Student: How does a nanobody grip a site made largely of greasy side chains and exposed strand backbone? The target is a Tox-REase-5 domain-containing protein from Methylocystis heyeri.

Target sequence: MIEAKGPGYAWRLKAGKKFEEEMRDEVMKQANRHVGAAPSRDTEWFFAEPEAAEAVRQWFEADERFKRIKIFVVPPELW

Starting nanobody: QVQLVESGGGSAQPGGSLRLSCAVSGSTFDYVALGWFRQAPGKQRELVARIFRSPGYTNYADSVKGRFTISRDNGWNTVYLQSNSLKPEDSAVYYCNVLRTEKNGIVLRPYWGQGTQVTVSS

Backbone model:
Amino acid sequence: MIEAKGPGYAWRLKAGKKFEEEMRDEVMKQANRHVGAAPSRDTEWFFAEPEAAEAVRQWFEADERFKRIKIFVVPPELW
Amino acid sequence: QVQLVESGGGSAQPGGSLRLSCAVSGSTFDYVALGWFRQAPGKQRELVARIFRSPGYTNYADSVKGRFTISRDNGWNTVYLQSNSLKPEDSAVYYCNVLRTEKNGIVLRPYWGQGTQVTVSS
Repeated sequence: MIEAKGPGYAWRLKAGKKFEEEMRDEVMKQANRHVGAAPSRDTEWFFAEPEAAEAVRQWFEADERFKRIKIFVVPPELW
Repeated sequence: QVQLVESGGGSAQPGGSLRLSCAVSGSTFDYVALGWFRQAPGKQRELVARIFRSPGYTNYADSVKGRFTISRDNGWNTVYLQSNSLKPEDSAVYYCNVLRTEKNGIVLRPYWGQGTQVTVSS
């Protein structure tokens, strides 16, 4: 399963706690759908923004369900 | 060391087709995606198509959807771009690209070929 988070996503991390919590909730729902739909398949998430990738990586590491999701950053100029 | 060699460029009439190929040398274990970019004179380089190593995901520029198809061989040593229904706007230098993971990091590193010219007459 592949997920792609393009430019203009990471602003939520800087806009205040409410926006960060909403982003986290959306991300965790998507991750849960990916794992449930494809429990034996590789799951990879691609970000244009390093800040978003790092936040999501930390959230996934804290959750046993999502530890196997691989996270990559595509350099923004190549998105 | 990763080396990429494009071929299959040249001239075409409007409505014609070209098949671009890119031979990728070196170890394939660390690459994540293969792709084609293009750059016309006076314009910024743009993504044309990308295929991810993980199952079946492809990404196309809106301007080429339905006309261009990216594919690869089973060993991931060659990536192809089948370019149908060519238009003068498709004229550009086309570059092969690989994105590879780096040890201890999540930021993918790009590697580029030298480019192959595609010219569609007006």

Tutor: It must bury nonpolar surface while satisfying backbone hydrogen bonds. Here CDR3 pairs with target V73, CDR1 and CDR2 cover target I2 and F46 between them, and the framework meets target L78. Numbering is sequential along each chain. All structures and outcomes are model predictions, which experiments might contradict.

Student: Predict what F52V/Y57L does to target engagement.

Tutor: Probably much weaker engagement. Both CDR2 rings originally touch target I2, and F52 also meets F46. Smaller aliphatic groups may cover this patch poorly, but the variant cannot be placed reliably.

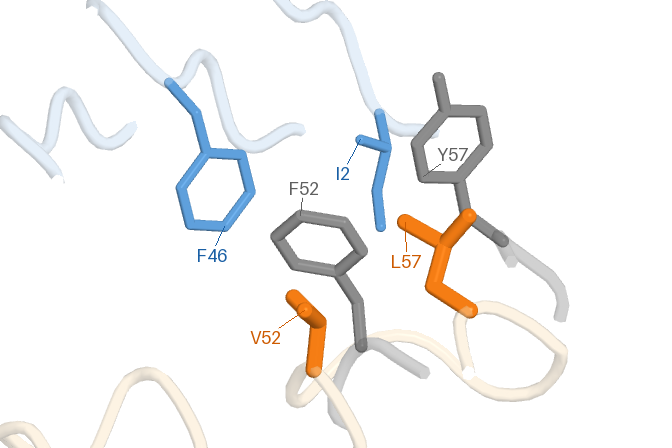
F52V/Y57L near target I2 and F46, with old side chains gray, new ones orange and target residues blue. These views use one predicted model apiece and draw its polar contacts as dashes; only those that persist from model to model count as bonds in the text.

Student: What does S54G/T101A do to the interaction?

Tutor: It is predicted to loosen it greatly. Binder S54 in CDR2 only grazes target I2, D42 and E44, as T101 in CDR3 does F72. Such faint contacts don't explain the loss, and the variant's placement is uncertain.

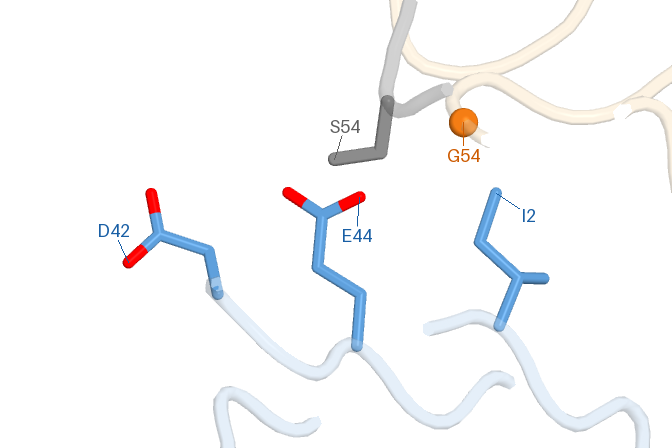
S54G near target I2, D42 and E44.

Student: Would F52H/L108V make the binder better?

Tutor: Probably not; it looks worse, with no dependable binding geometry. Binder L108 in CDR3 normally lies against target F46 and F72 and hydrogen-bonds to V73 through its backbone. Shorter valine and more polar histidine could both weaken coverage of F46.

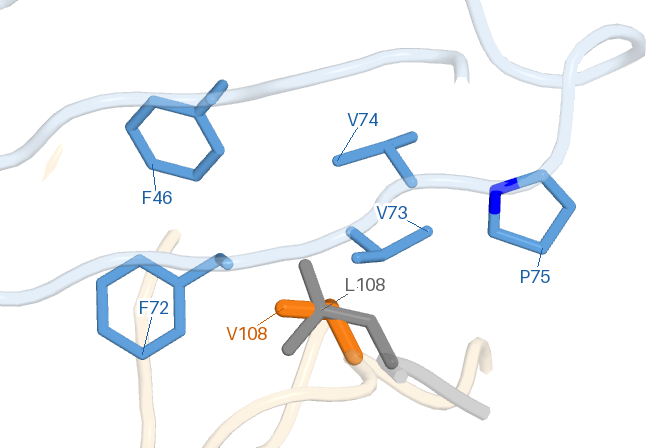
L108V near target F46, F72 and V73.

Student: Is A33I/T101P enhancing, neutral or detrimental for affinity?

Tutor: Strongly enhancing, by prediction, so it becomes the incumbent. In CDR1, I33 reaches target F46, where alanine had no steady contact, and P101 sits more fully against F72. Extra burial and a stiffer loop could both contribute.

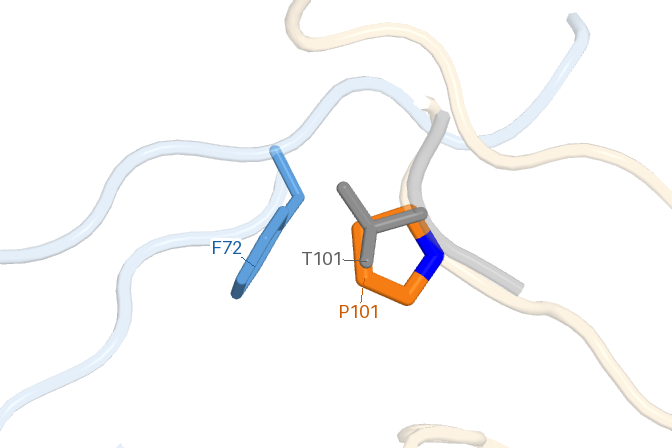
T101P beside target F72.

Student: What engagement do you expect from P101I/I106F?

Tutor: Probably weaker. Binder I101 still meets target F72. In CDR3, F106 keeps isoleucine's contacts with I71 and V73 and adds A53 and R57. Broader contact brings no gain, perhaps because proline's rigidity is lost.

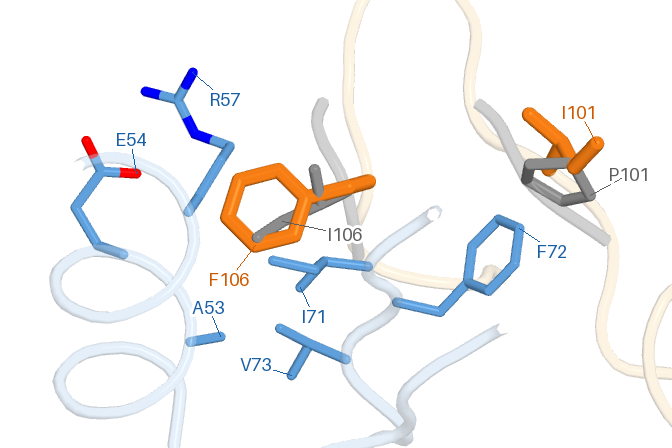
P101I/I106F near target A53, R57, I71, F72 and V73.

Student: How does F52Q/V107L affect the interaction?

Tutor: It should loosen it. Binder Q52 still touches target I2 and F46, and L107 in CDR3 still touches V73. A polar amide plausibly suits that greasy patch less than a ring does.

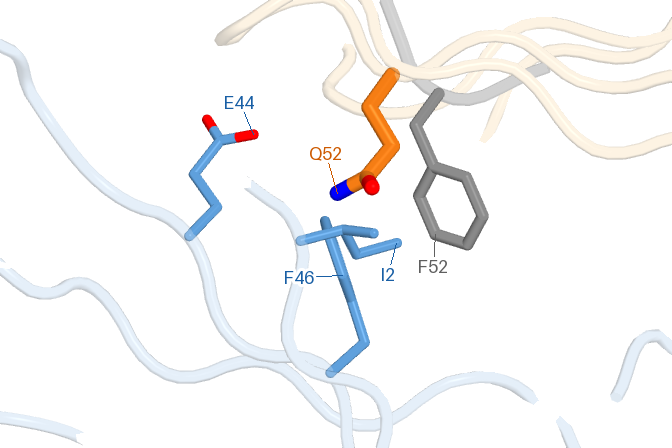
F52Q near target I2, E44 and F46.

Student: Would I33T/I106R be an improvement?

Tutor: Probably not; it looks far worse. Binder T33 largely withdraws from target F46. R106 gains a salt bridge to target E54 but loses nonpolar contact with I71 and V73 and approaches the like-charged R57. Lost burial and repulsion may outweigh the bridge.

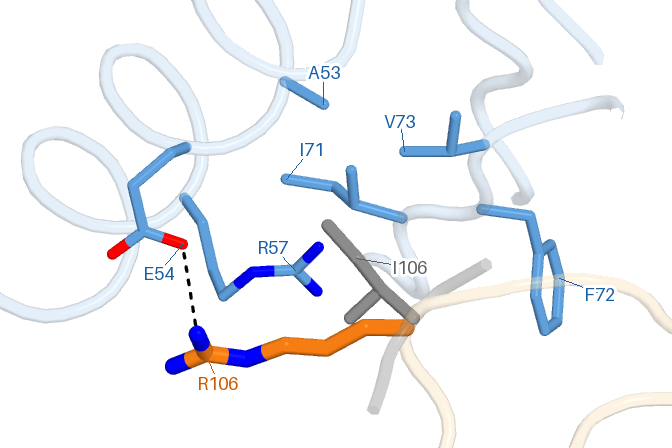
I106R near target E54, R57, I71 and V73.

Student: Classify the effect of V32K/I106P on affinity.

Tutor: Enhancing, as modelled, and this is the new incumbent. In CDR1, K32 keeps valine's contacts with target F46 and F72 and adds a salt bridge to E44. Lysine's hydrocarbon stem and charged tip suit that boundary. P106 gives up I71 but retains the backbone bond to V73, possibly steadying the loop. Their shares can't be separated.

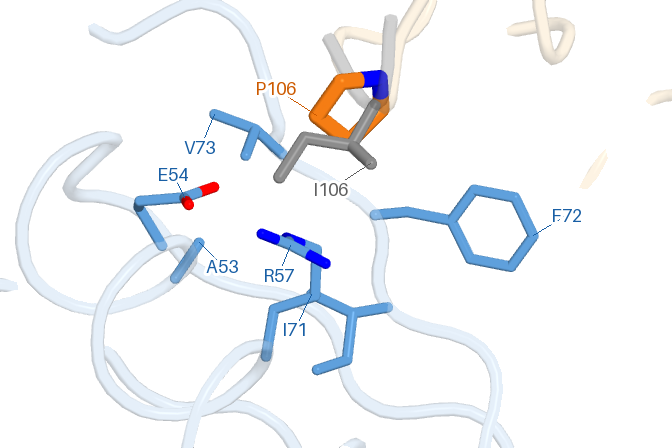
I106P near target I71, F72 and V73.

Student: Predict the consequence of L99S/L108I.

Tutor: Probably much weaker engagement, with no trustworthy placement. Serine removes the CDR3 leucine that covers target V74, while isoleucine's branch near the backbone may fit poorly beside F46 and F72.

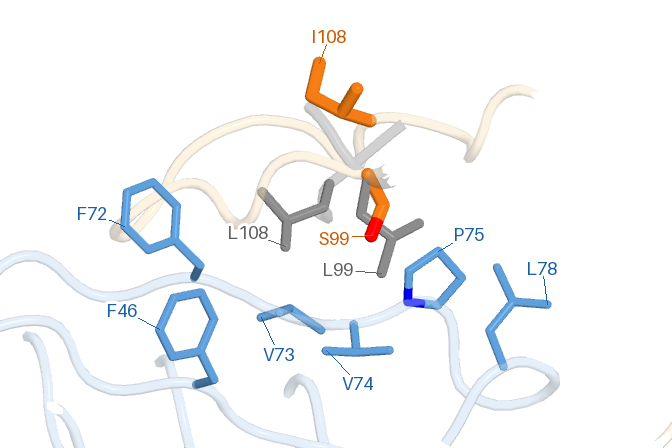
L99S/L108I laid onto the earlier design's pose, near target F46, F72 and V74.

Student: Say what K103P/R109K does to the interaction.

Tutor: Nothing notable; it is predicted to hold. Neither CDR3 position steadily touches the target, before or after. The incumbent stays.

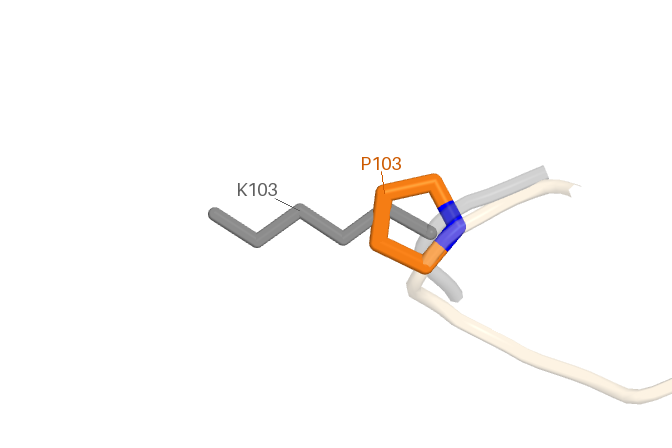
K103P, with no target residue close enough to draw.

Student: Would R50S/L108Y help?

Tutor: Probably not; it looks far worse, and its position is unresolved. Binder R50 in CDR2 hydrogen-bonds to the backbone of target L78 and W79, probably beyond serine's reach. Tyrosine may also crowd the leucine's space by F46 and F72.

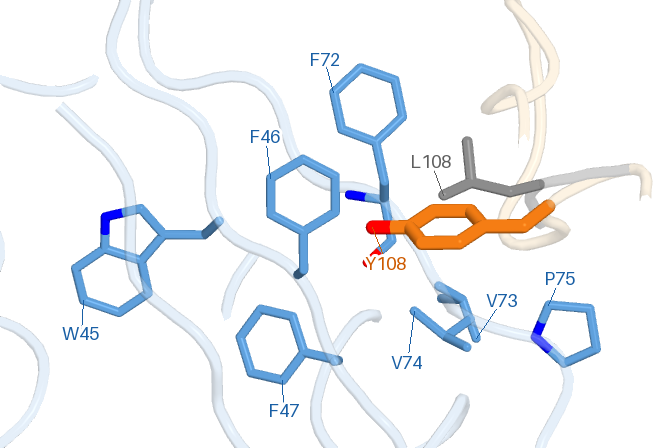
L108Y laid onto the earlier design's pose, near target F46, F72 and V73.

Student: How would you classify F52Y/V107Y?

Tutor: Neutral for predicted affinity, so it isn't kept. Binder Y52 preserves the ring against target I2 and F46. Y107 stays on V73 and trades P75 for P50, apparently with room to spare.

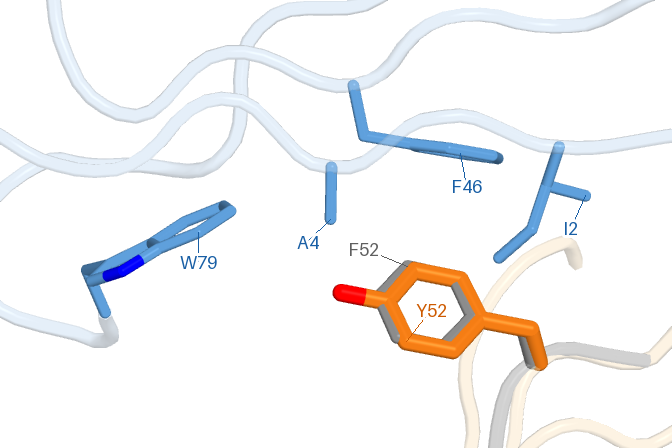
F52Y near target I2, A4, F46 and W79.

Student: What happens to engagement with P101G/P110L?

Tutor: It probably weakens sharply. In the incumbent, P101 only brushes target F72, while P110 rests on L78. Removing both prolines may leave CDR3 too flexible, though the new arrangement is uncertain.

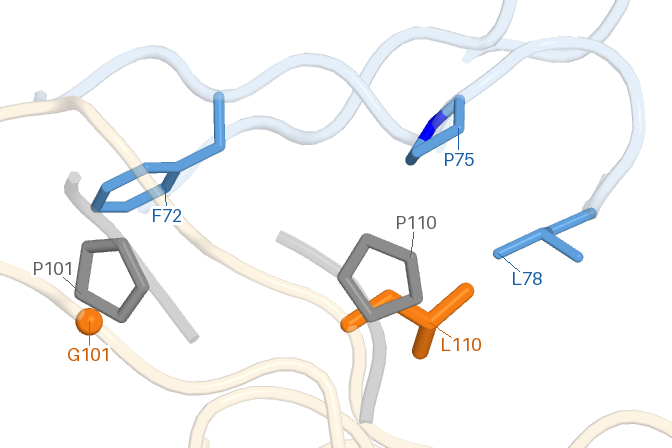
P101G/P110L laid onto the earlier design's pose, near target F72, P75 and L78.

Student: What does S54L/L108I do to the interaction?

Tutor: It is expected to loosen it greatly. Binder L54 presses on target D42 and E44, an awkward match of hydrocarbon and acid. I108 keeps leucine's partners, but neighbouring V107 loses target V73 and P75, suggesting a shifted loop.

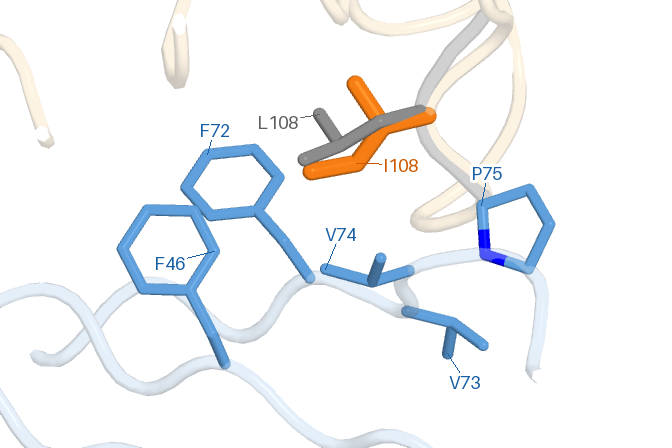
L108I near target F46, F72, V73 and P75.

Student: Would V107Y/L108A make a better binder?

Tutor: Probably not; it looks far worse. Binder A108 loses target F72, Y107 loses P75, and F52 slips off F46. Since V107Y was tolerated alongside F52Y, the shortened side chain at 108 is the likelier cause.

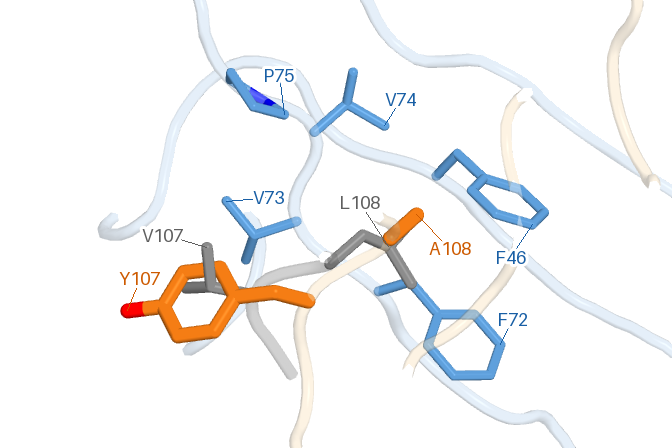
V107Y/L108A near target F46, F72, V73 and P75.

Student: Classify P106A/L108A.

Tutor: Strongly detrimental to computed affinity. Both alanines keep their backbone bonds to target V73, but A106 loses its nonpolar contact there and A108 loses F46 and F72. Backbone pairing alone seems insufficient.

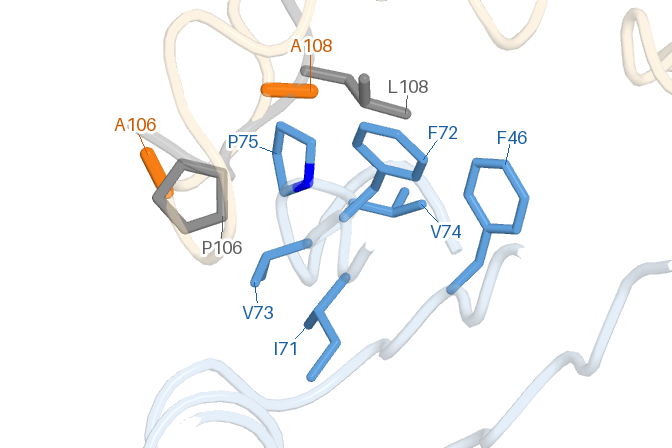
P106A/L108A near target F46, F72 and V73.

Student: Predict engagement for R50W/P106M.

Tutor: Probably weaker. Binder W50 touches target V74, L78 and W79 but forfeits arginine's hydrogen bonds. M106 adds I71 and F72, while binder V107 loses V73 and P75. The added bulk apparently fails to repay those losses.

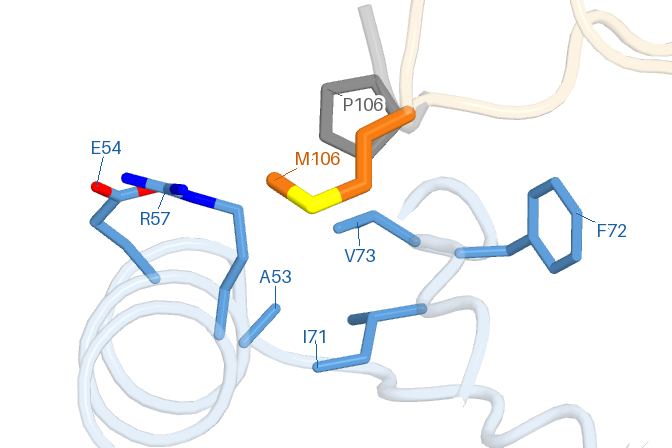
P106M near target I71, F72 and V73.

Student: Which design is best overall?

Tutor: The one carrying V32K/A33I/T101P/I106P. It is predicted to bind far better than the start, with moderate confidence in its interface.

Final sequence: QVQLVESGGGSAQPGGSLRLSCAVSGSTFDYKILGWFRQAPGKQRELVARIFRSPGYTNYADSVKGRFTISRDNGWNTVYLQSNSLKPEDSAVYYCNVLRPEKNGPVLRPYWGQGTQVTVSS

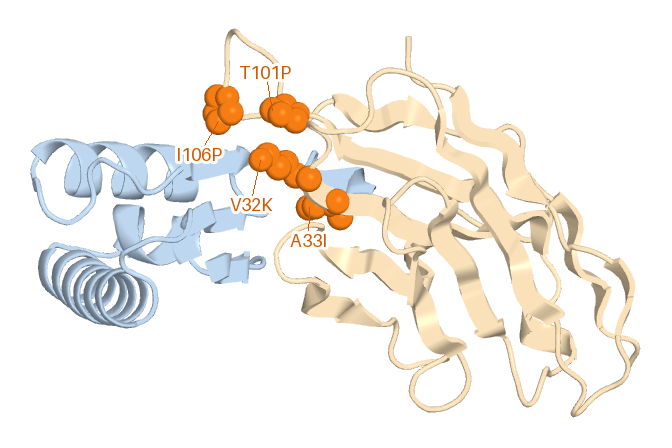
The whole final complex, with the target pale blue, the binder pale orange and side chains that differ from the start as orange spheres.

Student: What does this target want from a binder?

Tutor: The predictions favor nonpolar coverage of target I2, F46 and F72, supplied by binder I33, phenylalanine or tyrosine at 52, Y57 and L108. Every variant replacing that leucine fares worse. They favor backbone pairing from binder 106 and 108 to target V73, with prolines at 101 and 106. Binder L99 covers target V74, while F37, P110 and W112 surround L78. Charges do best with suitable partners: binder K32 by target E44, and R50 by the backbone of L78 and W79.

They disfavor shrinking or reshaping binder 108, small or polar replacements at 33, 52 and 99, bulk at 106, and trading away R50's hydrogen bonds. Because substitutions come in pairs, each single-position preference remains an inference.